Side-chain edits in a minibinder against an Acinetobacter plasmid replication DNA-binding protein

A leucine partway along a long helix lies at the centre of the site considered here, on a plasmid replication DNA-binding protein from Acinetobacter. Each effect on binding described below, like each structure, is a computed prediction and not a laboratory measurement.

Target sequence, possibly one domain of the protein: MKTSTKYSVSDAATLYKKSRATLYKDIKNGVLSRDHDGSIDFSELLRVYGEPFSGKHSKHTDTSPIQTINTPEYTDNTVIELKNQIDFLKKQLEKAEDREAKERWSHLFEQLKAYL

Starting binder, 69 residues: SSELYERLEKYARTLLDIAEINVEELEESSDGSERRRLTRDTRALMSGVRIIFKIMDIMWEAMKKAANN

Structure prediction before any mutation:
Amino acid sequence: MKTSTKYSVSDAATLYKKSRATLYKDIKNGVLSRDHDGSIDFSELLRVYGEPFSGKHSKHTDTSPIQTINTPEYTDNTVIELKNQIDFLKKQLEKAEDREAKERWSHLFEQLKAYL
Amino acid sequence: SSELYERLEKYARTLLDIAEINVEELEESSDGSERRRLTRDTRALMSGVRIIFKIMDIMWEAMKKAANN
Repeated sequence: MKTSTKYSVSDAATLYKKSRATLYKDIKNGVLSRDHDGSIDFSELLRVYGEPFSGKHSKHTDTSPIQTINTPEYTDNTVIELKNQIDFLKKQLEKAEDREAKERWSHLFEQLKAYL
Repeated sequence: SSELYERLEKYARTLLDIAEINVEELEESSDGSERRRLTRDTRALMSGVRIIFKIMDIMWEAMKKAANN
């Protein structure tokens, strides 16, 4: 019997600190399975993404006395993730723009043929 | 109908441009509160873009259907 519950895309994104757009991409690509009602089983999230990011490290004691004011020197996974998502969306937009431009040229060509 | 499709393309481009600027600011920010805000705002912009794409796909299919009549 599963003790896990189903999560909306928004709730799953919050749990894993990922965007809704990332989860939708993974669903579209077949990496992550979604029910017909739009929910995602927690066991699917565990299989694809592993342990949730939220809370599992934070039970540790707060004894880091100086780290909060340091400049970030680590690779920022959030920035990398967001850049990848933006690039994907830009490529989708370019394809939609090209598709529309080709249709407009086709209409112009048909109008030109009518004059010949 | 084609004019609305083009307006949606322009809005999606604008939202993506803003999202890129936000990520550049996020990359340079060390303030945790500002970083959380920039992340949330960028994700909202991308969510808006994905909604626009769904609308554009629906409109495109409708325009193809009309052209076949």

That leucine, L89, forms a nonpolar stripe with target V79, L82, I86 and L93. Binder helices 1 and 2 lie along it, with salt bridges at the margins. Each candidate is made from, and compared with, the best design so far, called the baseline.

(1) S2N, S47D and R50I together leave predicted binding about the same. In helix 2, binder R50 rests against target L89, whereas I50 only grazes it, and position 47 has no lasting contact in either form. N2 brushes target E100 in a shifted pose. The edits are not kept.

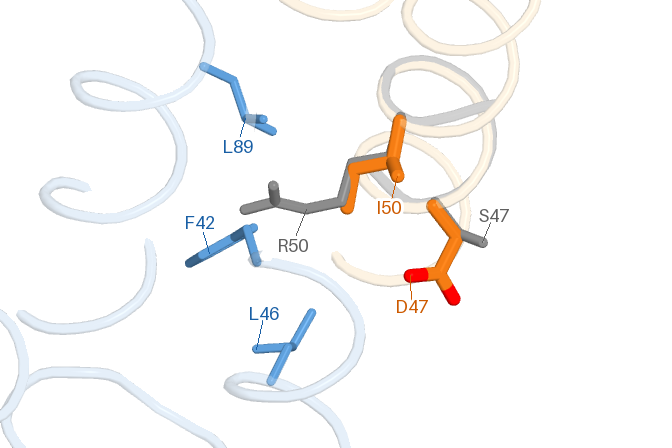
Binder R50I and S47D with target F42, L46 and L89, the old binder overlaid on the new pose; old side chains are gray, new ones orange and target residues blue. In every panel, a dashed line is a polar contact in that particular model; some don't hold up in repeat predictions, and the text doesn't count them.

(2) With W60Y, predicted binding is essentially unchanged. The binder tryptophan in helix 2 spans target R99, E100 and E103, while the smaller tyrosine covers only R99. As the pose shifts, binder Y5 gains a hydrogen bond to the backbone of target A96, which may compensate. The baseline stands.

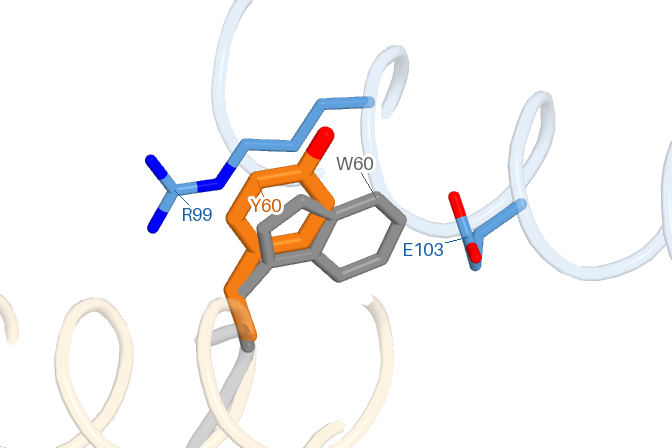
Overlay of binder W60Y with target R99 and E103.

(3) E28D makes no appreciable difference to predicted binding. The pose moves, but neither acid at this helix 1 position engages the target consistently, and the edit is dropped.

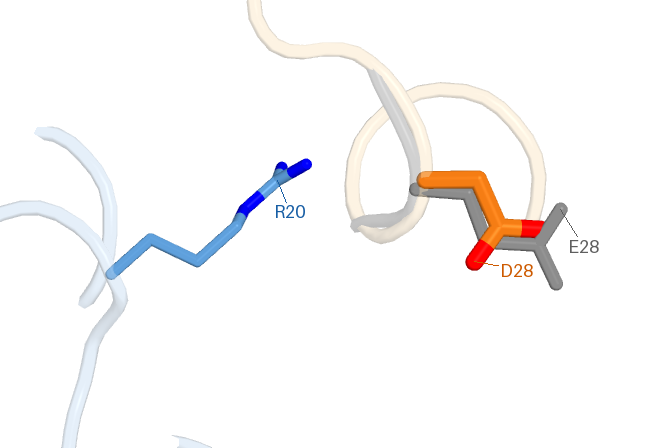
Overlay of binder E28D with target R20.

(4) Combining S2E, T42I and F53K weakens predicted binding, so the baseline remains. Binder F53 in helix 2 covers target L89, Q92 and L93; lysine retains only Q92. In the altered pose, binder R13 also loses target L93 and E97. Binder I42 still meets target L82, E2 pairs with target R104, and Y5 and M56 gain contacts. Removing an aromatic ring from the leucines is a plausible cause, although that edit is not isolated.

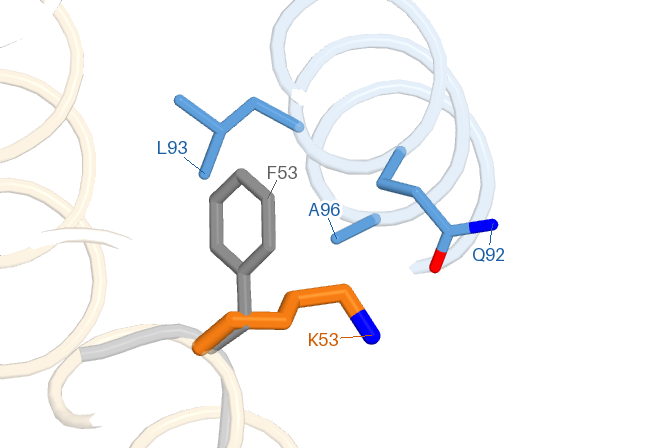
Overlay of binder F53K with target Q92, L93 and A96.

(5) A12K gives predicted binding similar to the baseline and is not retained. The longer helix 1 side chain lies against target L93, which alanine scarcely reaches. The binder shifts, bringing its S2 to target F109 and its Y5 to target K102 and W105. Those gains may be offset by losing the links from binder Y5 and E6 to target R99 and R104.

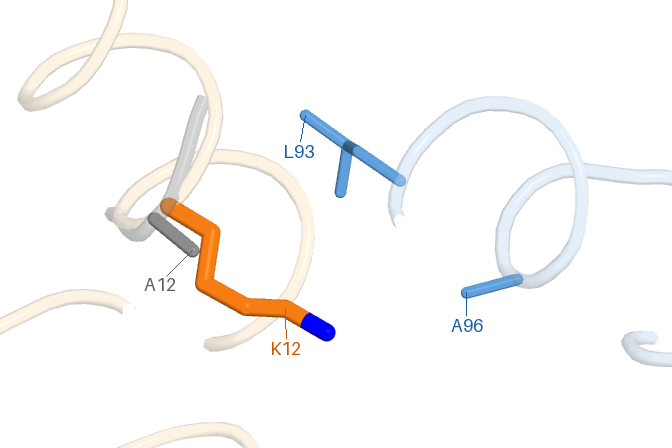
Overlay of binder A12K with target L93 and A96.

(6) For T42I, F53W and W60S, predicted binding is far weaker. The original helix 2 residues cover the target from L82 to E103, but the candidate cannot be placed reliably, so its contacts are unknown. Crowding at binder position 53 or loss of the ring at 60 could contribute. All are discarded.

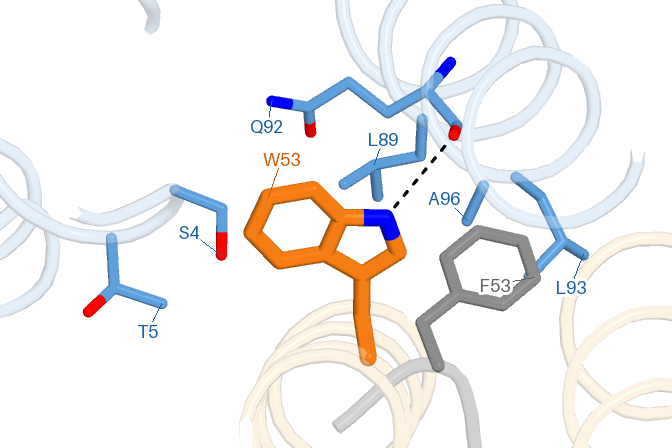
Binder F53W with target S4, T5, L89, Q92, L93 and A96.

(7) L26F yields weaker predicted binding. Binder L26 in helix 1 touches target V79, and phenylalanine reaches T78 as well, with a change of pose. The contacts do not explain the loss, though the rigid ring may fit less comfortably. Leucine stays.

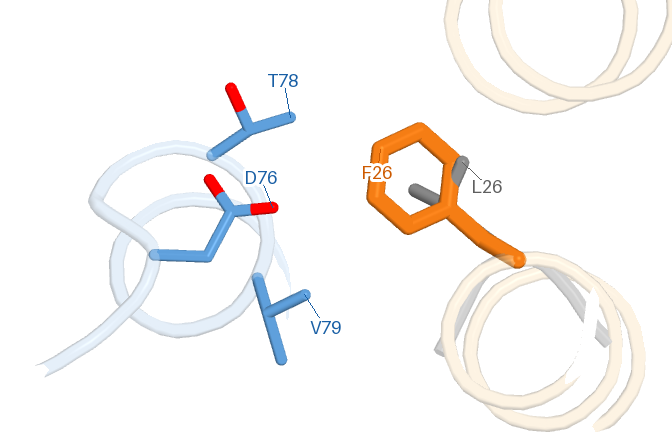
Overlay of binder L26F with target D76, T78 and V79.

(8) After R13E, R50E and D57E, predicted binding holds roughly level. Binder E13 still touches target L93, but faces target E97 with a like charge where arginine forms a salt bridge. In the shifted pose, binder E50 hardly reaches target L89, while E57 preserves the pairing with target R99. Neither binder arginine appears essential here, and the baseline is retained.

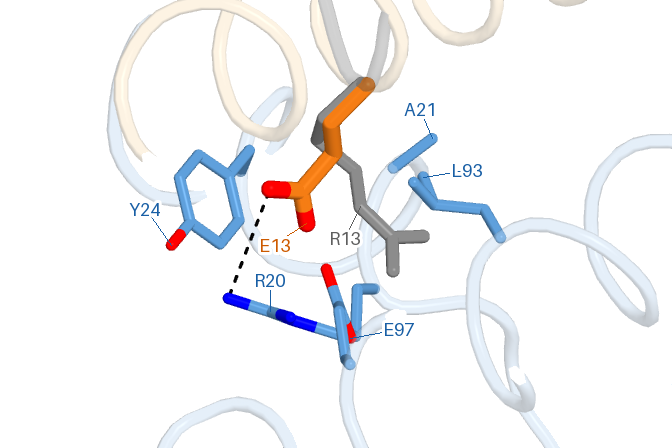
Overlay of binder R13E with target R20, A21, Y24, L93 and E97.

(9) E24M, E27A and E28D make predicted binding stronger. The pose shifts, and helix 1 engages a second patch of the target. Binder positions 24 and 28 previously lack stable partners; now M24 nestles against target Y24, I27 and K28, while D28 hydrogen-bonds to target Y24 and forms a salt bridge with target R34. Binder D17 and E20 also reach target K28. Binder A27 keeps the contact with target V79 but gives up the salt bridge to K83.

The added patch probably accounts for the gain. Since E28D alone is neutral in candidate 3, any benefit from it seems to depend on its companions. All three edits enter the baseline.

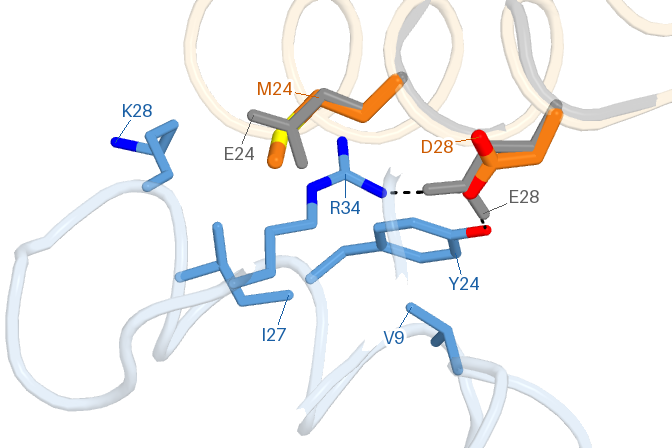
Overlay of binder E28D and E24M with target V9, Y24, I27, K28 and R34.

(10) The candidate carrying V23T, M24I and F53S has much weaker predicted binding and is set aside. Binder T23 keeps target K83 but loses L82, neither I24 nor S53 holds a contact, and binder D17 and E20 part from target K28. Nonpolar contact thus erodes on both patches, which likely explains the size of the drop without singling out an edit.

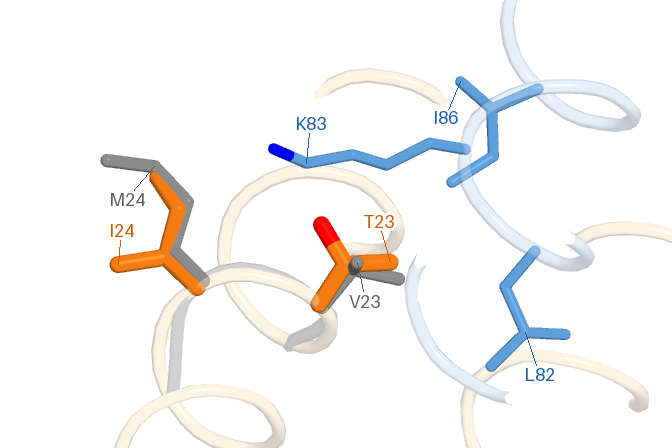
Overlay of binder V23T and M24I with target L82, K83 and I86.

(11) S2G has little effect on predicted binding. Serine at the start of helix 1 only skims target E100, so little is lost when glycine makes no contact. The baseline keeps serine.

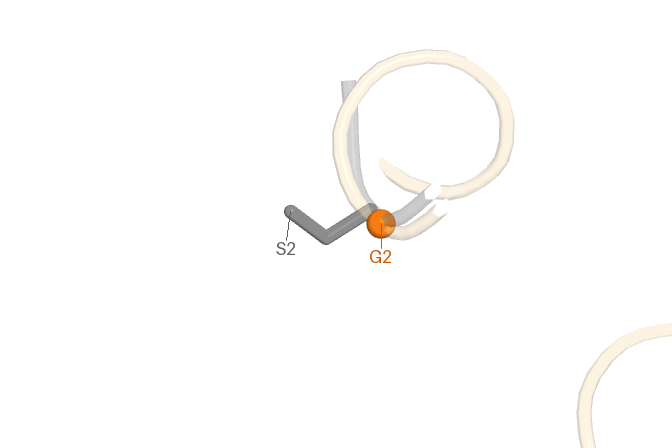
Binder S2G, with no target residue near enough to draw.

(12) With E25M, predicted binding is stronger. In the baseline, binder E25 in helix 1 forms a salt bridge with target R20 and touches target Y24. Methionine gives up the charge pairing and lies across target R20, A21 and Y24. A flexible nonpolar chain apparently suits the ring, methyl group and arginine stem better than an acid, which is costly to remove from water. M25 is carried forward.

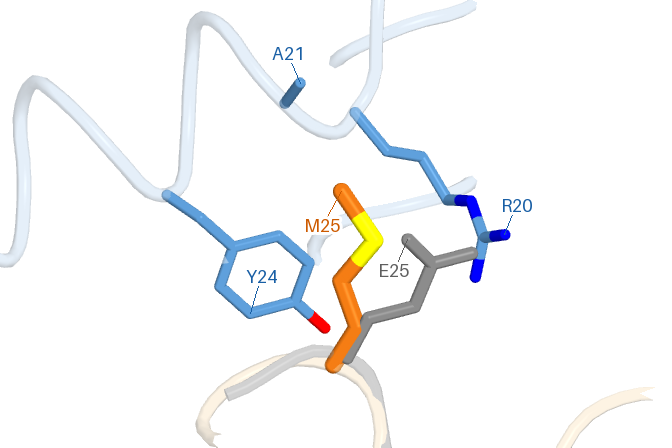
Binder E25M with target R20, A21 and Y24.

(13) E9V, R13V and D28W leave predicted binding far weaker. Both helix 1 valines still touch target L93, but the salt bridge from binder R13 to target E97 disappears. Binder W28 loses the aspartate's links to target Y24 and R34 and merely brushes S19 and A21; binder D17 and E20 also release target K28. Because candidate 8 tolerates losing R13, disruption of the second patch is the likelier cause. None of the edits is kept.

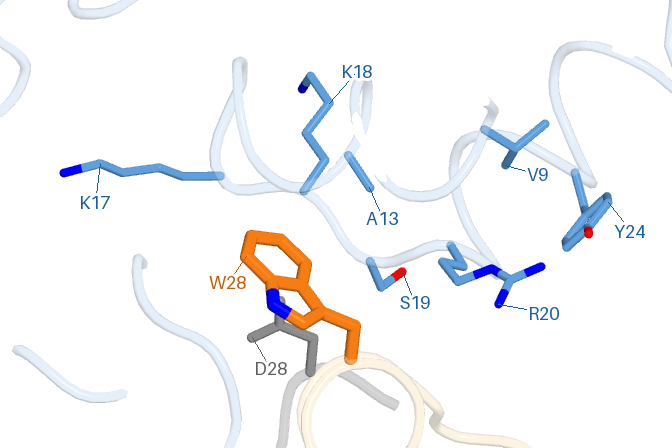
Binder D28W with target V9, A13, K17, K18, S19, R20 and Y24.

(14) M24S weakens predicted binding. Binder methionine reaches target Y24, I27 and K28, whereas the short, polar serine meets only Y24. This single edit suggests that nonpolar reach matters here, and M24 remains.

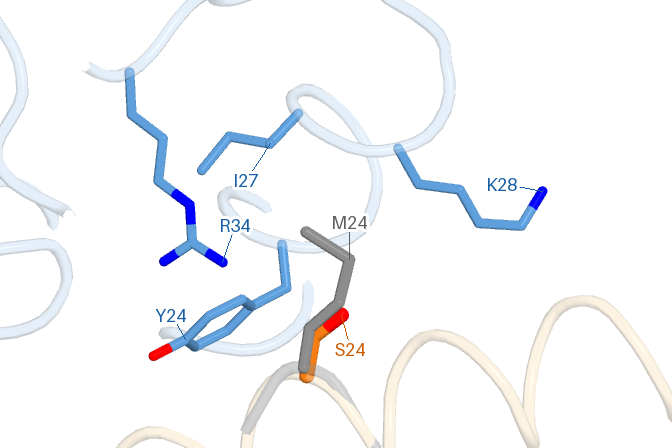
Binder M24S with target Y24, I27, K28 and R34.

(15) Under Y5E, predicted binding barely moves. This helix 1 position loses its hydrogen bond to target R99 and sets a like charge beside target E100, which binder W60 no longer touches. Binder A12 gains contact with target L93. This end of the interface seems tolerant, and the edit is not adopted.

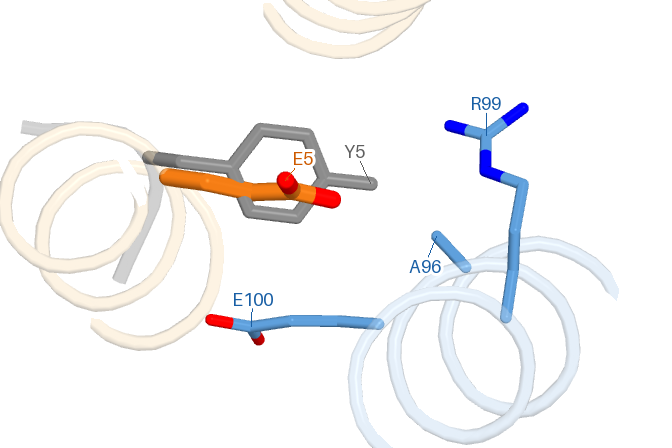
Binder Y5E with target A96, R99 and E100.

(16) E9K leaves predicted binding comparable to the baseline. Binder E9 lies against target L93 and E97, close to the like charges of E97 and E100. Lysine forms a salt bridge with E100 but forfeits that packing, and the effects may cancel. E9 is retained.

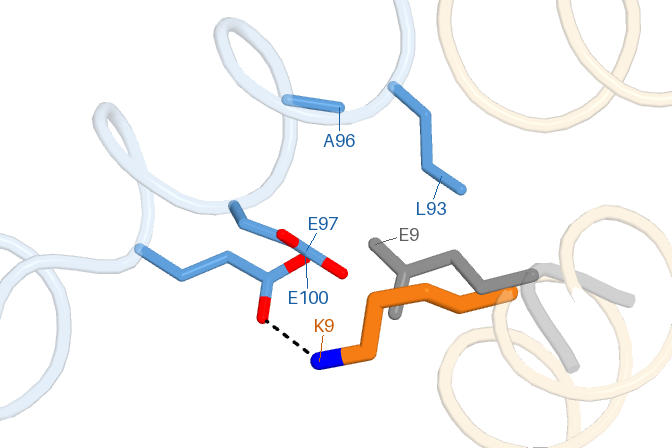
Binder E9K with target L93, A96, E97 and E100.

(17) E6R, M46L and W60Y produce no clear change in predicted binding. Binder R6 switches the salt bridge from target R104 to E100, leaving a like charge near R104. Binder L46 covers target Q85, I86 and L89 as methionine does, and Y60 keeps target R99 and E103 but not E100. Binder S2 and Y5 gain hydrogen bonds. The exchanges appear balanced, and the baseline stands.

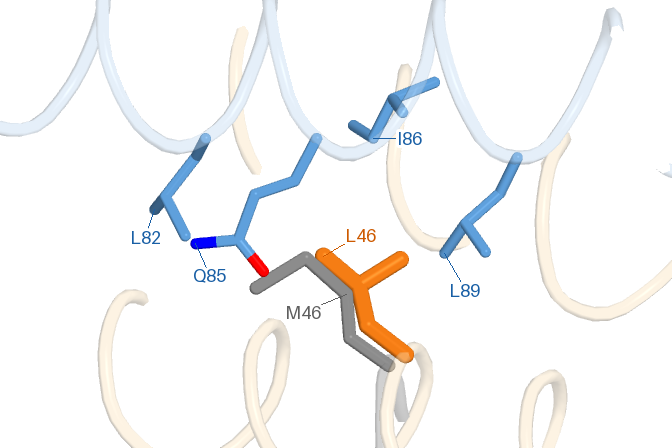
Binder M46L with target L82, Q85, I86 and L89.

The best design is candidate 12, which carries E24M, E25M, E27A and E28D. Its predicted binding is far stronger than that of the starting binder, and its interface is modelled with confidence.

Final sequence: SSELYERLEKYARTLLDIAEINVMMLADSSDGSERRRLTRDTRALMSGVRIIFKIMDIMWEAMKKAANN

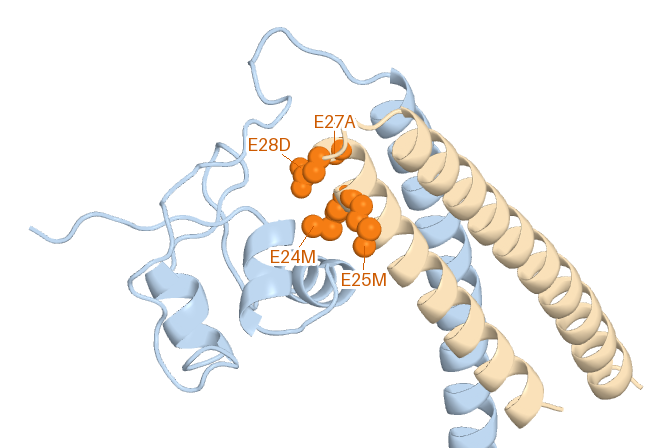
The final complex, with the target pale blue, the binder pale orange and side chains that differ from the start as orange spheres.

The predictions favor a binder that covers both target patches. Along the long helix, nonpolar binder L16, A19, V23, L26, M46, V49 and F53 meet the target's stripe, flanked by salt bridges such as binder E20 to target K90 and binder D57 to target R99. Leucine is preferred to phenylalanine at binder position 26. Every candidate replacing F53 fares worse, although always with other edits present.

At the second patch, the predictions favor long, flexible nonpolar side chains at binder positions 24 and 25, around target Y24; both methionines are supported by single edits. Binder acids complete this patch, with D28 facing target Y24 and R34, and D17 and E20 facing target K28. A small polar residue at binder position 24 is best avoided, as, less certainly, is a bulky ring at 28. Rearranging charges near target E97, E100 and R104 brings no predicted gain.